Scientist: The target is a DUF6966 domain-containing protein from Nocardioidaceae.

Target sequence: MQEREADERYDRLMVDLKSTCKLLMRYGERHWSDWMDSVRREIEAHDAHGLTRLLQAYGGMGSFNDVYLHPPDAQGGRATESRDNDLLEELRSQIWADATALLKALDRDA

Starting minibinder sequence: MSAPAQVQLQLQFNRFLLRYADRRLMAVERGEDPDLPTPESRRAQAAANGGKPRPITAEEQREFEESVEQIRRDSAANIRRILEENGVIPPAAA

Structure prediction before any mutation:
Amino acid sequence: MQEREADERYDRLMVDLKSTCKLLMRYGERHWSDWMDSVRREIEAHDAHGLTRLLQAYGGMGSFNDVYLHPPDAQGGRATESRDNDLLEELRSQIWADATALLKALDRDA
Amino acid sequence: MSAPAQVQLQLQFNRFLLRYADRRLMAVERGEDPDLPTPESRRAQAAANGGKPRPITAEEQREFEESVEQIRRDSAANIRRILEENGVIPPAAA
Repeated sequence: MQEREADERYDRLMVDLKSTCKLLMRYGERHWSDWMDSVRREIEAHDAHGLTRLLQAYGGMGSFNDVYLHPPDAQGGRATESRDNDLLEELRSQIWADATALLKALDRDA
Repeated sequence: MSAPAQVQLQLQFNRFLLRYADRRLMAVERGEDPDLPTPESRRAQAAANGGKPRPITAEEQREFEESVEQIRRDSAANIRRILEENGVIPPAAA
């Protein structure tokens, strides 16, 4: 992976994690928002465990991949719910791709 | 992951981050904007992966602009301090 591509993936990963935390909290998904924020803070503190823990969220039934956003008592109709769930899917797919690519690049440089 | 493999990953991550900080610092000193993916680029990547075209929302545009501004506010001084603290560049205080 070229250095510019890795830099872009890292920047996007950090932005996407922050956006994901905000989106999850807007729908009251405190468990996953807190989990993703703890991972984001580990990576921000330069702890590679954050990268490996992040990918652990993407496995099995009941994982981050299964999260669907239901409006609790927040405003917003069915169109907003559908749009925000599309956004969540985009975010989690991009996060997985960027984290996976970064880990592969780090492993190759070993 | 085994403990030795995790230590090796941490070493490579540290090396990446230090080079990333150095490259970002040089870009800031040259007056270059951060190279963050734009909402348009994200939509293009989603379409390349088979996603439906969707308009870019005002919220997406605001979040992009806020991220760019945060990087600007994180300034060369912040990046230089990280590099100084890790021995990559000499302290500026002489």

All structures and binding effects here are computed predictions, not experimental measurements.

What does the binder mutation F13I do in the first trial?

Colleague: It gives a large predicted loss. In the parent, meaning the best design so far, F13 sits on the binder's first helix and lies against the target's Y10, H46, D47, A48, L51 and L106. With isoleucine there, the model cannot place the binder reliably. Isoleucine is still hydrophobic, but it branches near the backbone and has no flat ring, so shape and reach probably matter here. The parent stays.

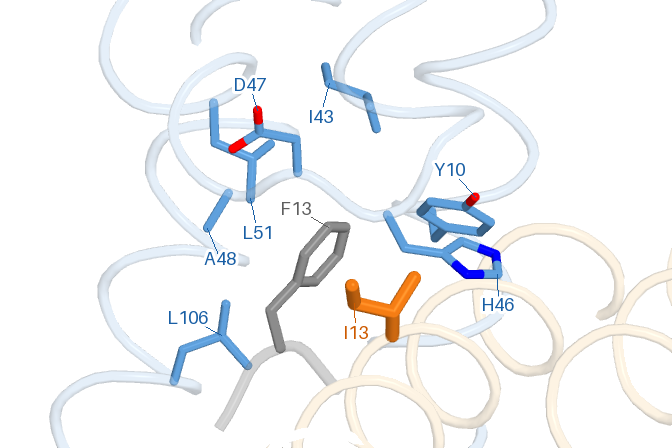
F13I laid onto the parent's pose near target Y10, H46, A48 and L106, with the old side chain gray, the new one orange and target residues blue. The close-ups each come from a single predicted structure, whose polar contacts are dashed; the text follows the consensus of the predictions, so the two can differ.

Scientist: What about F13V at the same position?

Colleague: That is a predicted loss. Of the target residues around the ring, valine keeps only A48. The binder's L9 picks up target D107, while its Q6 lets go of target H49. A short side chain apparently cannot span this site, though the contacts don't explain why valine suffers less than isoleucine. F13 is kept.

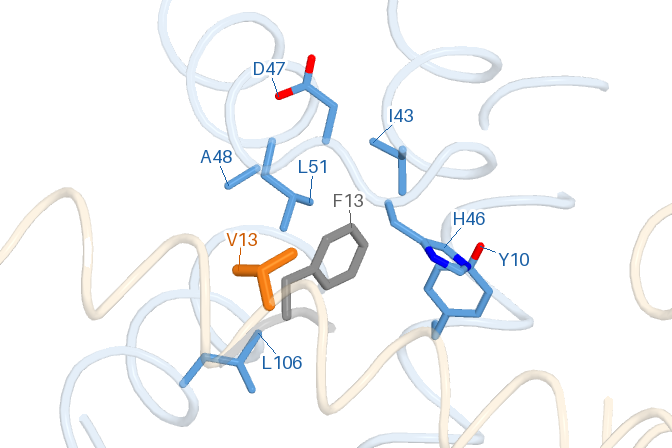
F13V among target Y10, H46, A48, L51 and L106.

Scientist: How do Q8R, F16M and R19S fare together?

Colleague: The predicted loss is large. All three are on the first helix. In the parent, Q8 touches target A110, F16 rests against target A6, D7, Y10 and L106, and R19 forms a salt bridge with target E3. The variant has no dependable bound arrangement. Losing both a ring and a charge pair could account for that, but the blame can't be divided, and none of the mutations is kept.

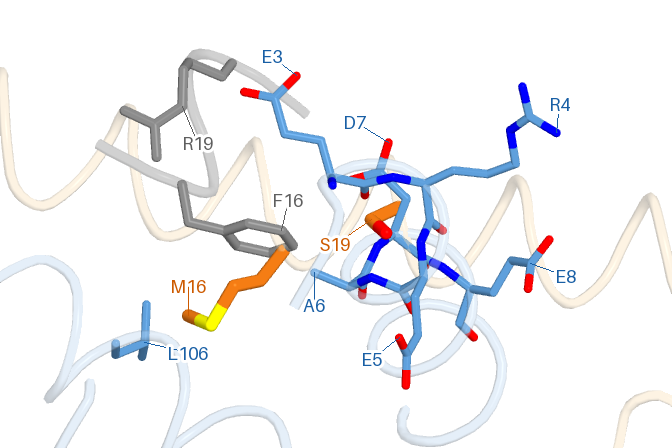
F16M and R19S laid onto the parent's pose near target E3, A6, D7 and L106.

Scientist: And R42K, on the binder's second helix?

Colleague: The prediction is essentially unchanged. The arginine makes a salt bridge with target D16, whereas the shorter lysine only grazes target R12 and D16. Elsewhere, binder D35 gains a salt bridge with target R4. Either that compensates or the original pair contributes little. The parent keeps R42.

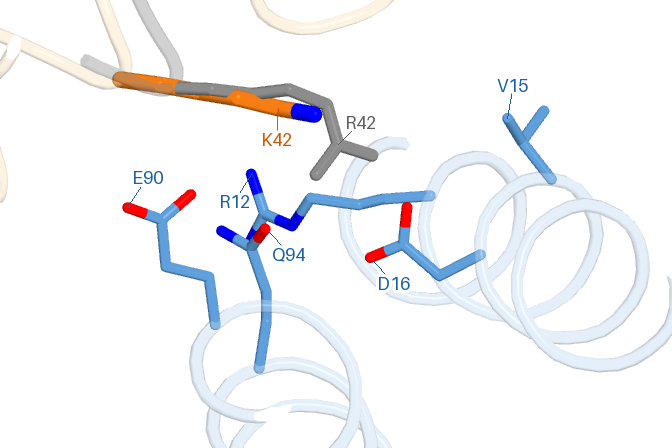
R42K near target R12 and D16.

Scientist: What comes of combining F13T, N14Q and F16L?

Colleague: A large predicted loss. Binder N14 only brushes target H46, but F13 and F16 both press against target Y10 and L106. With both rings replaced by smaller side chains, no trustworthy complex emerges. The earlier trials make F13T a suspect, although this one doesn't isolate it. The set is dropped.

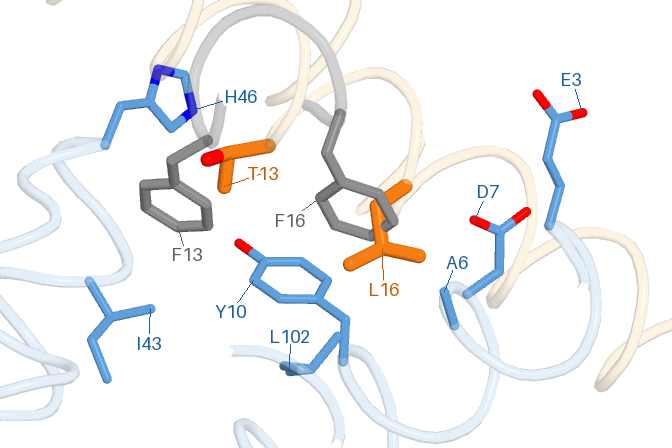
F13T and F16L laid onto the parent's pose near target A6, D7, Y10 and H46.

Scientist: The next trial has M1E, Q10E and Y20Q. What happens?

Colleague: They bring a large predicted loss. In the parent, M1 hardly reaches target T52, Q10 hydrogen-bonds to the backbone of target H46 and A48, and Y20 lies along target D7, Y10 and D11, with a hydrogen bond to D11. The variant's position on the target is uncertain. Glutamate lacks the amide that lets glutamine donate hydrogen bonds, and extra negative charge may suit this acidic surface poorly. Losing the tyrosine could also contribute. The parent stands.

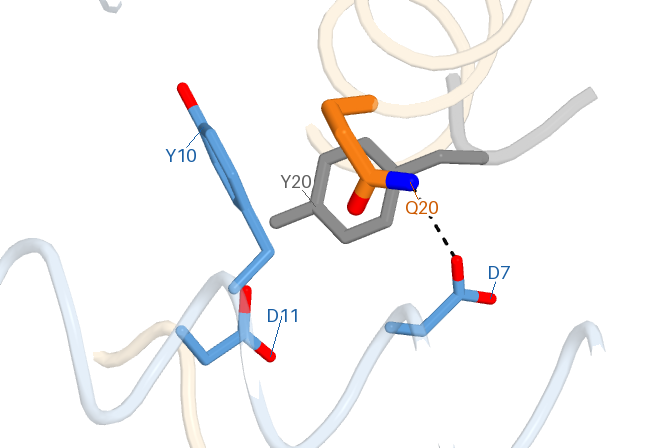
Y20Q with target D7, Y10 and D11.

Scientist: What does D35V do?

Colleague: It makes no real difference to predicted binding. Binder D35 is in a loop, close to the like charge of target E8. Valine removes that pairing while still touching E8, and binder N78 gains a hydrogen bond to target H46. The repulsion may cost little in a loop that water can reach. D35 remains.

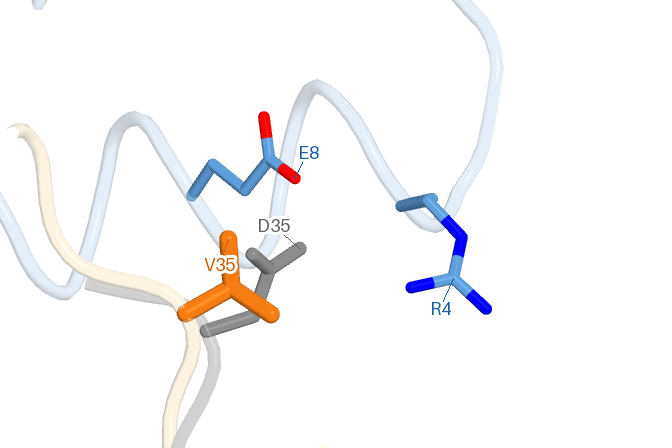
D35V beside target R4 and E8.

Scientist: And F16D by itself?

Colleague: Here the model predicts a large loss. The ring's contacts with target A6, D7, Y10 and L106 give way to a complex that can't be modelled with confidence. Aspartate is short and charged, so it would leave the nonpolar surface uncovered and put a negative charge near target D7. The mutation is discarded.

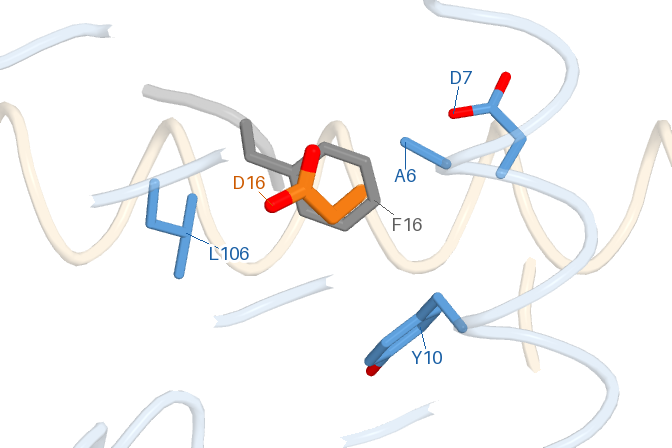
F16D laid onto the parent's pose near target A6, D7, Y10 and L106.

Scientist: How does F13I do alongside S67R and Q70N?

Colleague: The result is a large predicted loss. On the binder's third helix, S67 only skims target V15, and Q70 has no lasting contact. As with F13I alone, the binder finds no reliable placement. Losing the ring is probably enough to explain this, and the other mutations don't rescue it. The parent is unchanged.

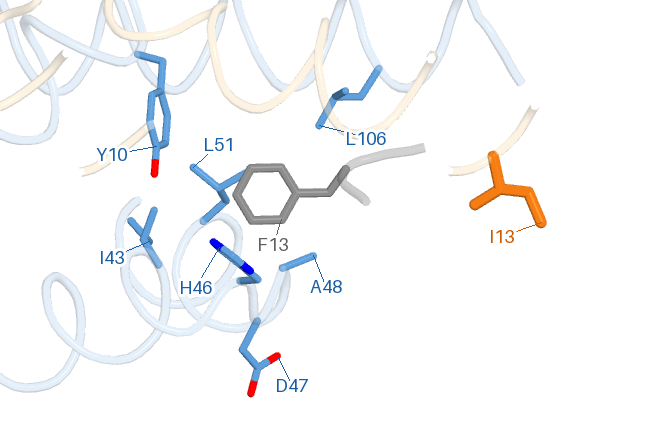
F13I laid onto the parent's pose among target Y10, H46, D47, A48, L51 and L106.

Scientist: What about F16R?

Colleague: A large loss is predicted, and the bound arrangement is again unresolved. Arginine is long and could in principle pair with nearby acids, but it takes away the phenyl ring lying against target A6, Y10 and L106. Since both charges fare badly, this position appears to need a nonpolar side chain. F16 stays.

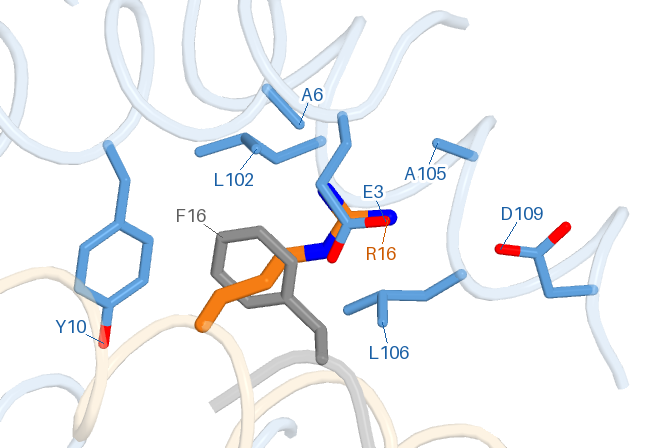
F16R with target E3, A6, Y10, L102, L106 and D109.

Scientist: What is the effect of L9A?

Colleague: It comes out as a predicted loss. On the first helix, leucine nestles against target A48, L103 and L106, while alanine makes only glancing contact with target L106 and D107. The binder also loses the contacts of Q6 with target H49, Q12 with target A110, and F13 with target Y10. Its N14 and L18 newly engage target H46, but that doesn't make up the difference. Leucine's bulk seems to help seat the whole helix, and L9 is retained.

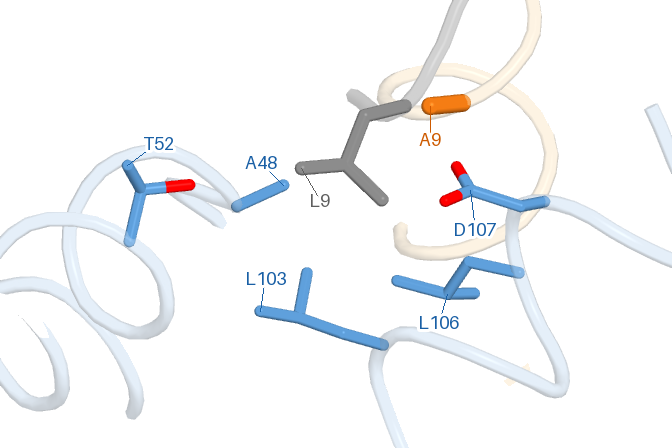
L9A near target A48, L103, L106 and D107.

Scientist: And F13S?

Colleague: That mutation causes a large predicted loss. Small, polar serine offers little to replace the ring's contact with target Y10, A48, L51 and L106, and no convincing complex is found. Every replacement tried at this position points toward a need for a broad hydrophobic side chain. The parent keeps phenylalanine.

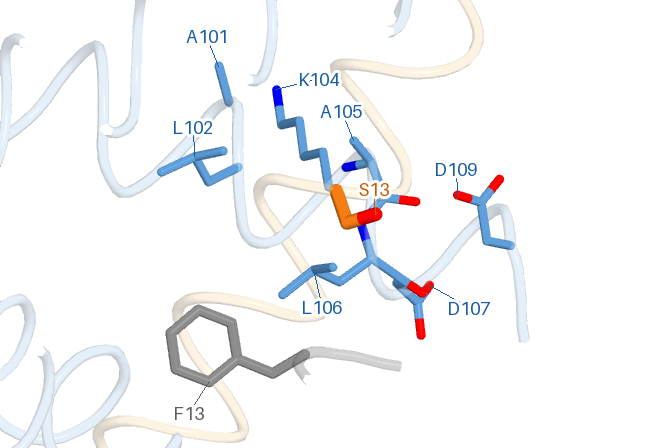
F13S laid onto the parent's pose, with target L102, A105, L106 and D109 among the residues drawn.

Scientist: What happens with S41R?

Colleague: It gives a predicted gain. The position is on the second helix, and neither serine nor arginine makes a persistent contact with the target, so the contacts don't explain the result. Arginine might favor the helix or add useful positive charge opposite an acidic target, but both ideas are conjecture. S41R is carried forward in the new parent.

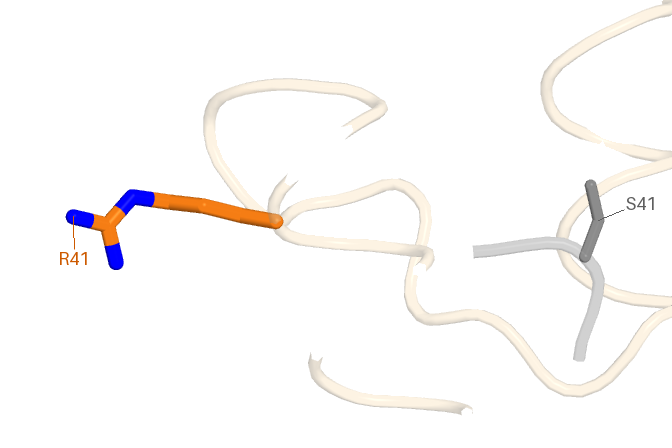
S41R, with the old binder laid onto the new pose and no target residue close enough to be drawn.

Scientist: How does P37H fare on that parent?

Colleague: Predicted binding stays about level. This loop proline makes only faint contact with target D11 and R12, whereas histidine settles against target D7, E8 and D11. Touching more surface does not necessarily help, perhaps because these polar residues are equally well served by water. P37H is not adopted.

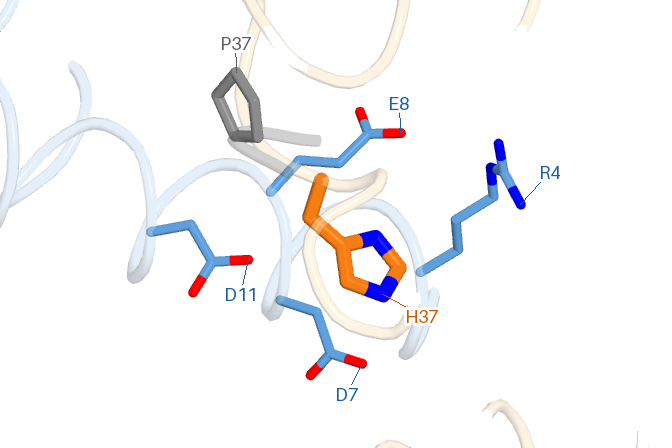
P37H near target D7, E8 and D11, with the old binder laid onto the new pose.

Scientist: What about Y20R, A27I and E40A together?

Colleague: Together they produce a predicted gain. Arginine at binder position 20 keeps the tyrosine's contact with target D7 and Y10, and replaces the hydrogen bond to target D11 with a salt bridge. That chemistry fits a site with both an aromatic ring and acids, since arginine has a long stem and a flat, positive tip. Binder F16 also gains contact with target L102 and L106 relative to the parent.

Position 27 on the first helix and position 40 on the second have no stable target contact before or after, though E40A removes a negative charge. Y20R has the most visible rationale, but no variant isolates it. All three mutations join S41R in the new parent.

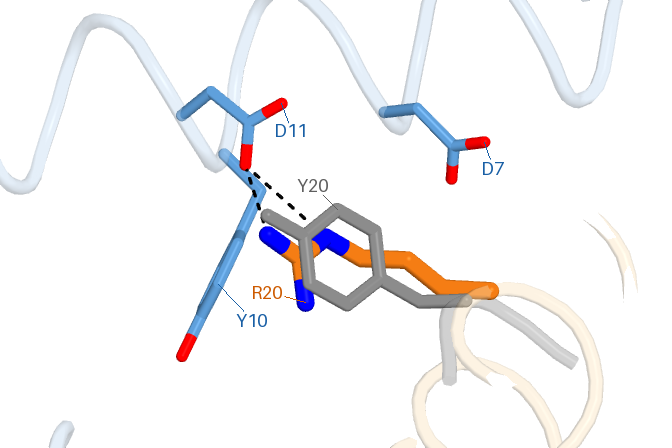
Y20R beside target D7, Y10 and D11.

Scientist: What do F16L, R19Y and R20E do from there?

Colleague: They lead to a large predicted loss. In the parent, F16 covers target A6, D7, Y10, L102 and L106, while R19 and R20 form salt bridges with target E3 and D11, respectively. The variant cannot be positioned with any certainty. It shrinks the hydrophobic side chain, removes both charge pairs and would set a glutamate opposite D11. Any of these could hurt, and none is carried forward.

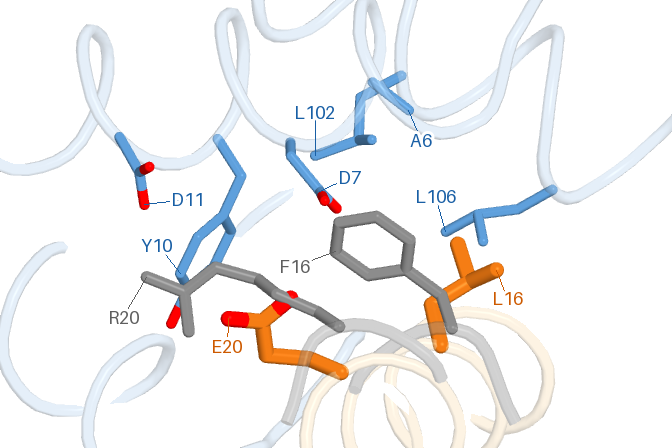
F16L and R20E laid onto the parent's pose near target D7, Y10, D11, L102 and L106.

Scientist: And N14H, Q45N and R72K?

Colleague: The model predicts no appreciable change. These binder positions lie on the first, second and third helices, respectively, and none holds a consistent target contact with either side chain. Swapping polar residues there plausibly leaves the interface undisturbed. The parent stays.

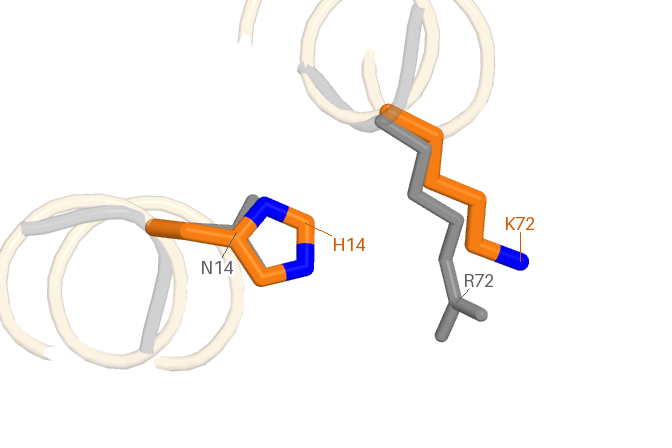
N14H and R72K, with no target residue close enough to be drawn.

Scientist: What does N14H do alone?

Colleague: It is neutral in the prediction. Neither asparagine nor histidine steadily engages the target, even though the binder's neighboring F13 is so sensitive. Adjacent residues in a helix point in different directions, which probably explains the contrast. N14 is kept.

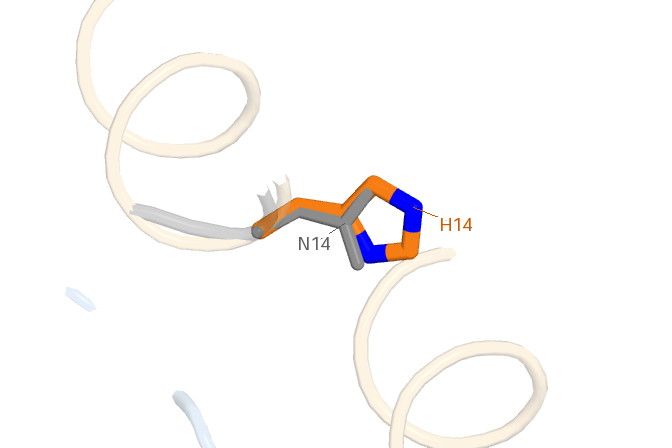
N14H, with no target residue near enough to be shown.

Scientist: Which design comes out best overall?

Colleague: The one carrying Y20R, A27I, E40A and S41R. It shows a large predicted gain over the start, and its interface is modelled with confidence.

Final sequence: MSAPAQVQLQLQFNRFLLRRADRRLMIVERGEDPDLPTPARRRAQAAANGGKPRPITAEEQREFEESVEQIRRDSAANIRRILEENGVIPPAAA

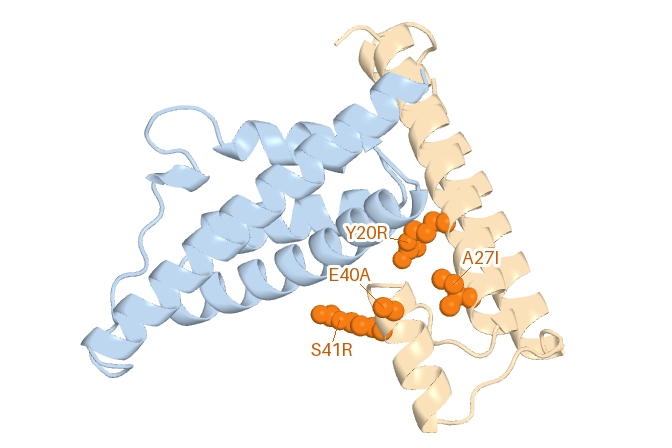
The final complex, with the target pale blue, the binder pale orange and the side chains that differ from the start as orange spheres.

Scientist: So what does this target want from a binder?

Colleague: The predictions favor a helix with bulky hydrophobic side chains along one face. The clearest cases are binder L9 against target A48, L103 and L106, binder F13 between target Y10, H46, A48, L51 and L106, and binder F16 against target A6, Y10, L102 and L106. Binder L17 extends that face to target Y10 and H46, while Q8 and Q12 meet the target's C-terminal end.

Beside this core, the favored design puts positive charges opposite the target's acids: R19 pairs with E3, R20 with D11, and R23 with E3 and D7. Binder Q10 hydrogen-bonds to the backbone of target H46 and A48. On the third helix, I71, D74, N78 and R81 meet target A45, H46 and D47, with R81 forming a salt bridge to D47. These polar and outlying contacts are less certain as requirements, since none is tested by a single mutation.

The predictions argue against shrinking L9, replacing the ring of F13 with a smaller aliphatic or polar side chain, or putting either charge at position 16. More tentatively, they disfavor acids at binder positions 10 and 20. The swaps tried at binder positions 14, 35, 37 and 42 change little, so the priority is to preserve the hydrophobic face and complement the acids beside it.